A binder for this site on a gammaproteobacterial MobA-like NTP transferase domain-containing protein had to satisfy two kinds of chemistry: a greasy N-terminal helix, and neighbouring loops and strands that offered acidic side chains and backbone hydrogen bonds. All structures and binding outcomes described here came from computation, and none was measured.

Target sequence: MPQFFYLLIMSKEIGAVILAAGYSTRFGSSKLLAKLDNGHTVFQQTLKNISAVIPEILIVSRADIAPSLSKYSNDIIVFEQAELGMGASLSFAVKQIENWAGCLVCLGDMPFIQPETYRQIASQLNNNKIIIPTYDSKAGNPVAFGNNYFSQLKSLQGDTGGKSIINNNAESVSRITIDDPGILQDIDTPDDLSRLSK

Starting binder sequence: NRRIISERQEREVRARTLADIEGHSTAELEEYLRKARAVLRELREQLAALEAAPDNSLPARRRIRETRRQIRIMEIIIRLLEERLAQ

Predicted starting complex, target first:
Amino acid sequence: MPQFFYLLIMSKEIGAVILAAGYSTRFGSSKLLAKLDNGHTVFQQTLKNISAVIPEILIVSRADIAPSLSKYSNDIIVFEQAELGMGASLSFAVKQIENWAGCLVCLGDMPFIQPETYRQIASQLNNNKIIIPTYDSKAGNPVAFGNNYFSQLKSLQGDTGGKSIINNNAESVSRITIDDPGILQDIDTPDDLSRLSK
Amino acid sequence: NRRIISERQEREVRARTLADIEGHSTAELEEYLRKARAVLRELREQLAALEAAPDNSLPARRRIRETRRQIRIMEIIIRLLEERLAQ
Repeated sequence: MPQFFYLLIMSKEIGAVILAAGYSTRFGSSKLLAKLDNGHTVFQQTLKNISAVIPEILIVSRADIAPSLSKYSNDIIVFEQAELGMGASLSFAVKQIENWAGCLVCLGDMPFIQPETYRQIASQLNNNKIIIPTYDSKAGNPVAFGNNYFSQLKSLQGDTGGKSIINNNAESVSRITIDDPGILQDIDTPDDLSRLSK
Repeated sequence: NRRIISERQEREVRARTLADIEGHSTAELEEYLRKARAVLRELREQLAALEAAPDNSLPARRRIRETRRQIRIMEIIIRLLEERLAQ
């Protein structure tokens, strides 16, 4: 086989890790399963928007809610120690990645981020960059990491997210302006859901 | 609905293939097309074997997906070679 074909079929995608293992303490029930006005669950809509433009997906969830999410995707892994925090869940997910050029760290409770936003962030990413989207000068989600940062992501523990990695690699951080307020709009309370679901 | 490869990856595969095509004669491109078709056949046989296996684990599903991604890439390459050779 010519080396050209091999180089192309071994080329790497940018993927999305979807964090869906959090606890909904102020929601009173699992916010991921709450319904939006269009009939989709919060998680279903978030996943739909991501998967429209990013084909490589890995979803990290808890054992008690994963069966409810599995009707929407076959890409779910269960982290048995999700109570340790978001950093631990992200580390667990990144350890499962075999062949990505980079990773968007996505939250499963952000149904209002548009598909185009995920595409724009992925398009700016290379193996040496960290991309932080901003709207109205405020940093939002998802944050993206090139694969040079995967060893550091795998070392995250407890509640620490990627913030320490960002702070330690400021020269590699690119902040991009995104025309999508959805990057600031997570669902935390039933009132948030009612106010934001239109 | 879900794409096999991203638009970004499709553009990269297309651009790199077109650049490589420009550096080769018609005879070389005909040989490349024969080789590309052989690689595609092997990948399709691999996919069929993976899909026939009674293994529904996450690693097995990811291997199937990776093989489908490789097939899609070879299909793009073959189409570009065929289009160039038809000019």

The 87-residue minibinder had a leading loop and three helices. Its I73, M74 and I77 covered the target's F5, L8 and I9, while several arginines reached the polar region. Each candidate was made from, and compared with, the best design so far, called the parent. Mutations always refer to the binder.

The first candidate was R61S/E66L/Q70F, all in helix 3. R61 had hydrogen-bonded to the backbone of target N74, E66 had grazed target I9 and N99, and Q70 had rested on that same I9. Predicted affinity fell sharply, and no reliable binding mode emerged. Losing the hydrogen bond or crowding I9 could have been responsible.

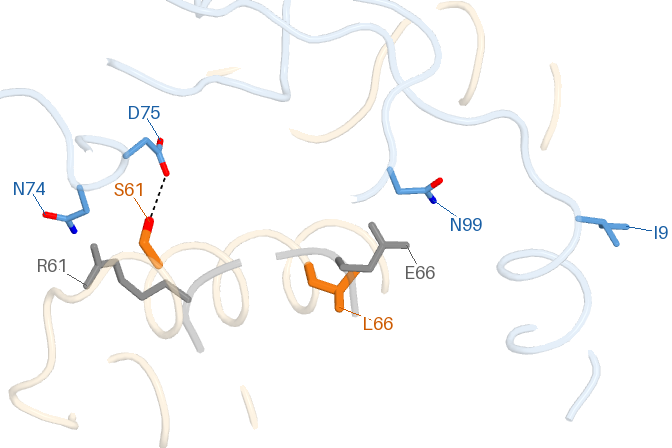
R61S and E66L near target I9, N74, D75 and N99, with old side chains gray, new ones orange and target residues blue. Throughout, dashed lines are the polar contacts of just the one model drawn; the discussion ignores those that don't recur across predictions.

R3Y/R8H/R61F replaced that arginine again, along with R3, which had brushed target P55, and R8, which had skirted target K12, I14 and A122. The set was predicted to be very damaging. Y3 lay against target A52, but H8 and F61 found no lasting partner. Both candidates lacking R61 had fared badly, suggesting that its hydrogen bond mattered, though neither changed it alone.

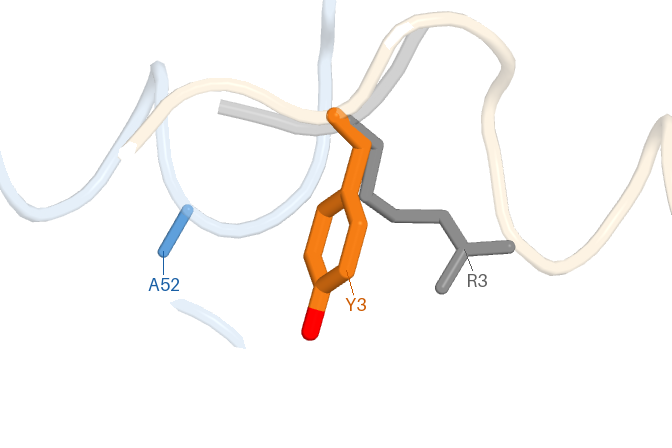
R3Y beside target A52.

R3P changed only the loop residue that had brushed target P55. Predicted affinity rose, and this candidate became the parent. P3 nestled against target A52, V53 and P55, and the binder's R2 gained contact with target S51. Proline restricts the backbone, so it may have steadied the loop while supplying a small nonpolar surface.

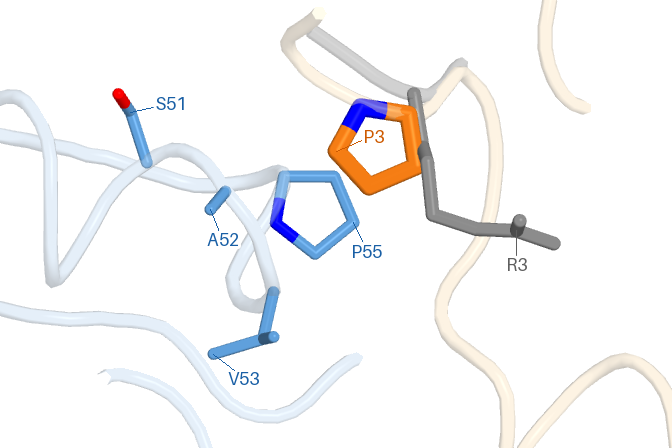
R3P with target S51, A52, V53 and P55.

In E7Q/A36D, the helix 1 glutamate had formed a salt bridge with target R119, and the helix 2 alanine had touched target F5. The pair was predicted to be damaging. Q7 still met R119 but without charge pairing, and D36 put a carboxylate against F5, where shedding its water would probably be costly.

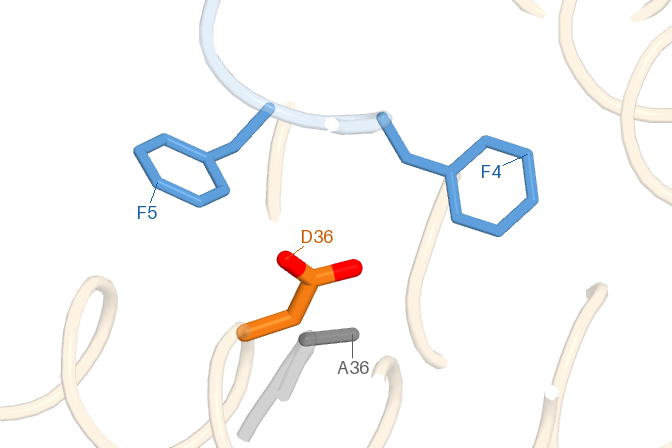
A36D next to target F4 and F5.

R2Y/E7D/R16A altered E7 again, together with R16, which had lain on target F4 and L8, and the well-connected R2. That arginine had touched target S51, P55 and I57, hydrogen-bonded to the P55 backbone and paired with target D75. Predicted affinity dropped steeply. Y2 kept only S51, the shorter D7 hardly reached R119, and A16 shifted to target L7. The lost polar interactions were a plausible cause.

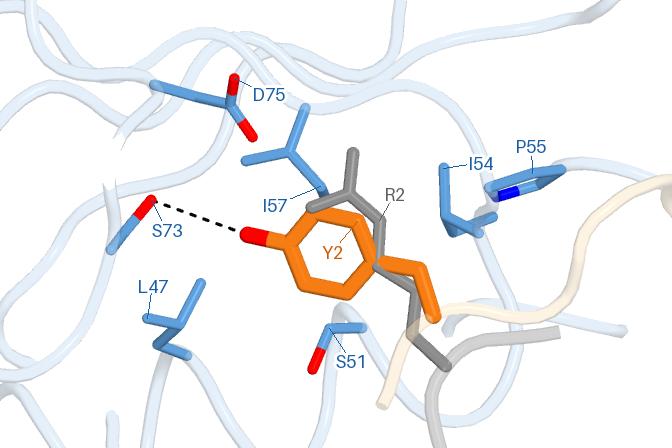
R2Y among target L47, S51, I54, P55, I57, S73 and D75.

R2L/I5L exchanged the same arginine and a loop isoleucine that had only skimmed target E13 and P55. The result was a large fall in predicted affinity, with no dependable placement of the binder. Leucine could reproduce neither the charge nor the hydrogen bond of R2, making that mutation the likelier culprit.

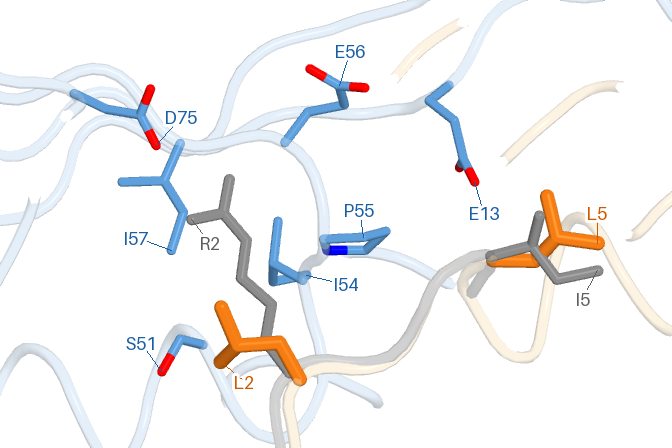
R2L and I5L near target E13, S51, P55, I57 and D75.

R2P changed the arginine spanning target P55 and D75 on its own. It was predicted to be damaging. P2 made only faint contact with target S51, and the hydrogen bond and salt bridge were gone. With no other mutation involved, this was the clearest evidence for the value of R2.

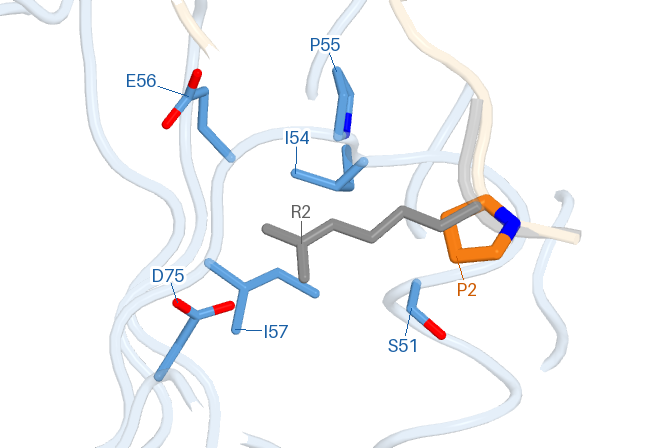
R2P with target S51, P55, I57 and D75.

Next came I4Y/D20R/M74L. I4 had lightly touched target P55, D20 had lain on target M1 and F4, and M74 had spanned target F5 and I9. Predicted affinity fell a long way. Y4 remained peripheral, R20 kept F4, and L74 held I9 but lost F5. Branched leucine may have fitted where flexible methionine had been less well, although the other mutations could also have contributed.

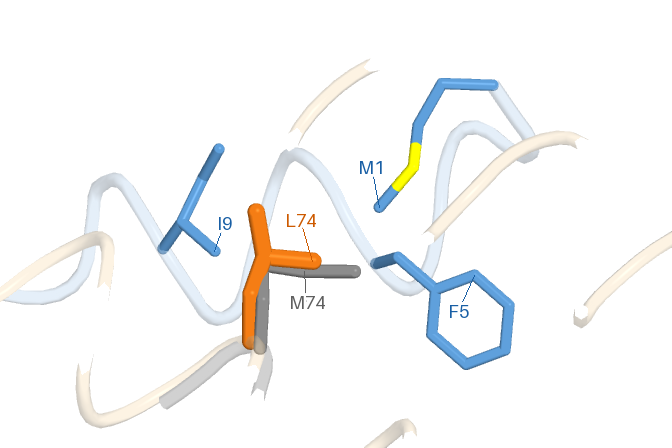
M74L beside target M1, F5 and I9.

R2P/R16L revisited the arginine paired with target D75 and the one lying across target F4 and L8. This combination was predicted to be severely damaging. P2 touched only target S51, and L16 only L8. Since R2P alone had cost less, leucine at 16 probably added to the penalty.

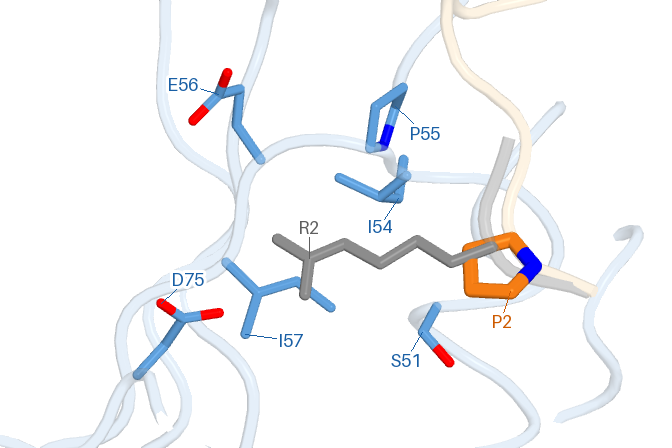
R2P near target S51, I54, P55, E56, I57 and D75.

D20E/A36E placed glutamates where the old residues had met target M1 and F4, and target F5, respectively. Predicted affinity fell. E20 hydrogen-bonded to target Q3, while E36 left F5 for target P2 and F4, and nearby contacts rearranged. Both acids tried at 36 had now accompanied a decline, consistent with a poor match to this hydrophobic helix.

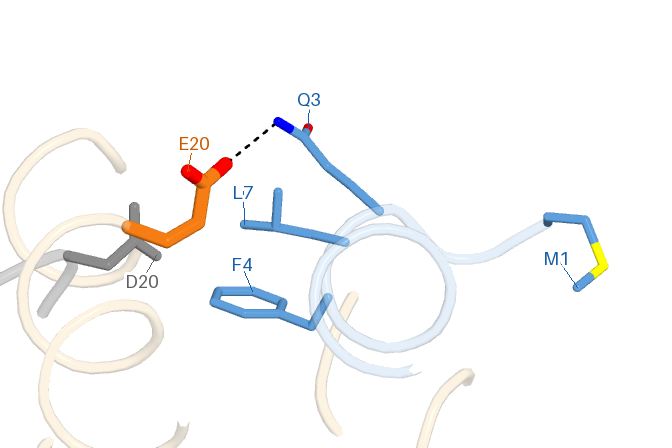
D20E with target M1, Q3, F4 and L7.

Q9M/R16K/R62Q touched two helices. Q9 had hydrogen-bonded to target S11 and leaned on target E13, R16 had covered target F4 and L8, and R62 had hydrogen-bonded to the backbone of target Q96. The trio was predicted to be advantageous and was carried forward. M9 lay along target S11, K12 and E13, K16 retained L8, and Q62 preserved the backbone bond. The binder's R65 also gained a salt bridge with target E56. Methionine's broader packing may have outweighed the lost hydrogen bond, but the credit could not be divided.

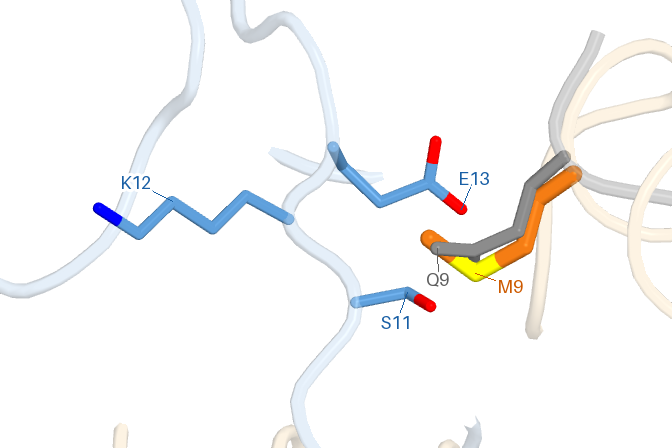
Q9M alongside target S11, K12 and E13.

V13N changed a helix 1 valine that had made only glancing contact with target L8. Predicted affinity plunged, and the model could not place the binder with confidence. So slight a contact did not explain this; asparagine, polar and a poor helix former, may have disturbed the binder's own fold.

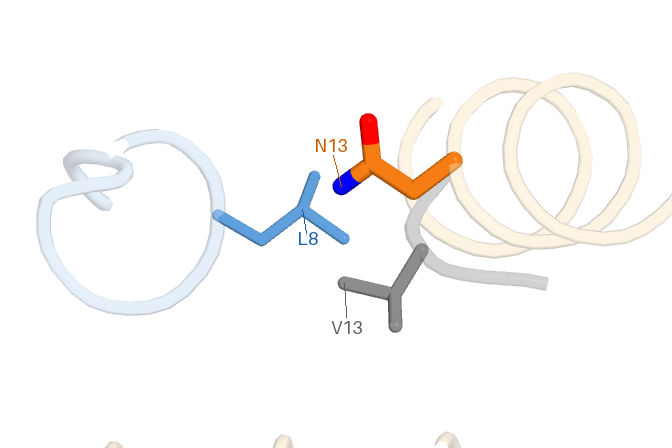
V13N near target L8, with the variant laid onto the parent's pose.

In E7Y/M9A/E66D, E7 had by now been only loosely touching target R119, M9 had covered target S11, K12 and E13, and E66 had grazed target I9 and N99. The mutations were predicted to be damaging. Y7 rested on R119, but A9 scarcely reached E13, and D66 sat near the like-charged target E56, which lost its salt bridge to the binder's R69. Reduced packing and charge repulsion were both plausible costs.

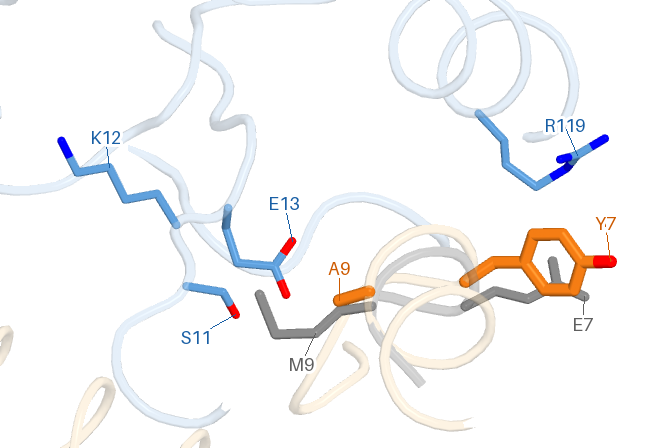
M9A and E7Y with target S11, K12, E13 and R119.

I5M/Y32V/R69A replaced a residue at the fringe of target E13 and P55, a tyrosine on target M1, and an arginine that had touched target E13 and paired with target E56. There was a steep fall in predicted affinity. M5 stayed marginal and V32 contacted target M1 and F5, whereas A69 had no persistent partner. The missing salt bridge was the most evident suspect.

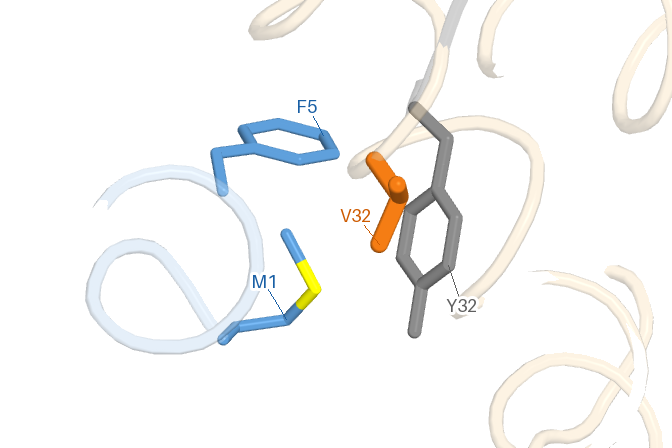
Y32V beside target M1 and F5.

S6V/M9R/R65K involved S6, which had hydrogen-bonded to target E13 through both backbone and side chain, M9 on target S11 to E13, and R65, which had bridged target E56 and D75. It was predicted to be highly damaging. R9 paired with E13, but V6 lost the hydrogen bonds and K65 held only D75. The binder's R2 also slipped off target P55, so the new salt bridge apparently could not compensate for a displaced loop.

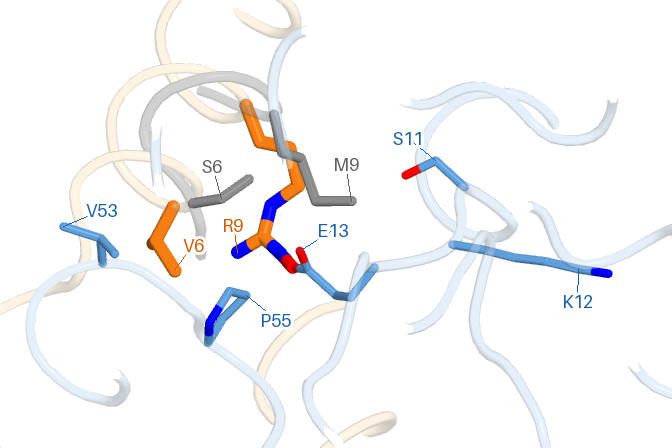
M9R and S6V with target S11, K12, E13, V53 and P55.

D20K/Y32M changed the aspartate on target F4 and the tyrosine on target M1. Predicted affinity rose, and both mutations were kept. K20 and M32 had the same partners as before, so the contacts did not explain the gain. Lysine's long aliphatic stem may have suited the aromatic ring better than a short acid, but neither mutation was tested alone.

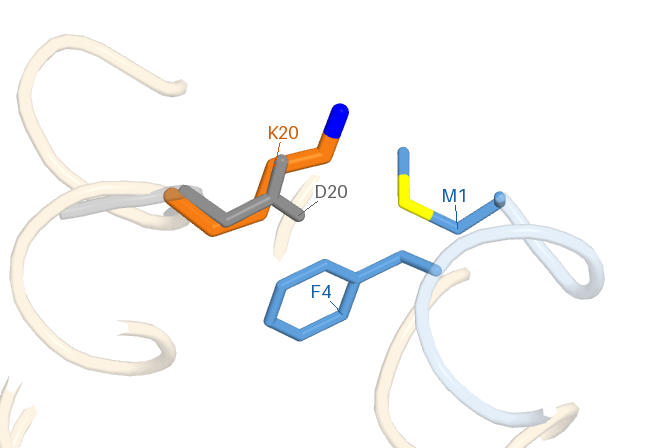
D20K near target M1 and F4.

That candidate was the best overall. It carried R3P/Q9M/R16K/D20K/Y32M/R62Q, had a confidently modelled interface, and was predicted to bind far better than the start.

Final binder sequence: NRPIISERMEREVRAKTLAKIEGHSTAELEEMLRKARAVLRELREQLAALEAAPDNSLPARQRIRETRRQIRIMEIIIRLLEERLAQ

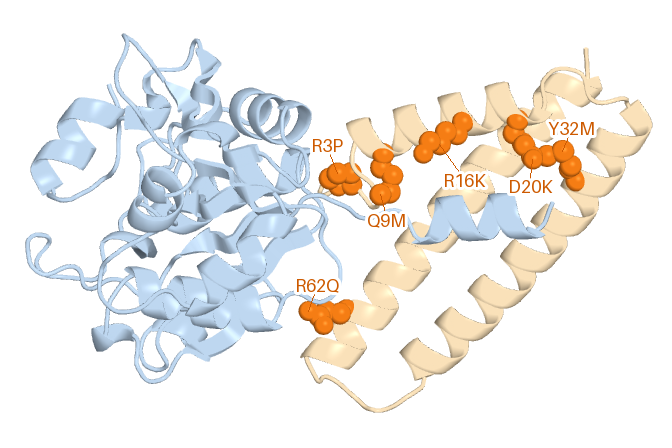
The final complex, with the target pale blue, the binder pale orange and side chains that differ from the start as orange spheres.

On the target's greasy helix, the predictions favored nonpolar cover for F5, L8 and I9, supplied by the binder's A36, I73, M74 and I77, with lysines at 16 and 20 and methionine at 32 alongside. In the polar region they favored the binder's R2 against target P55 and D75, steadied perhaps by proline at 3. The best design also kept serine at 6 for target E13, glutamate at 7 for target R119, methionine at 9 along the target's loop, and arginines at 61, 65 and 69 for the target's N74 backbone, D75 and E56.

The clearest things to avoid, judged from single mutations, were proline in place of the binder's R2 and asparagine in place of its V13. Combined mutations argued more tentatively against acids at 36, trimming M9, and removing the side chains that paired with the target's acids and backbone.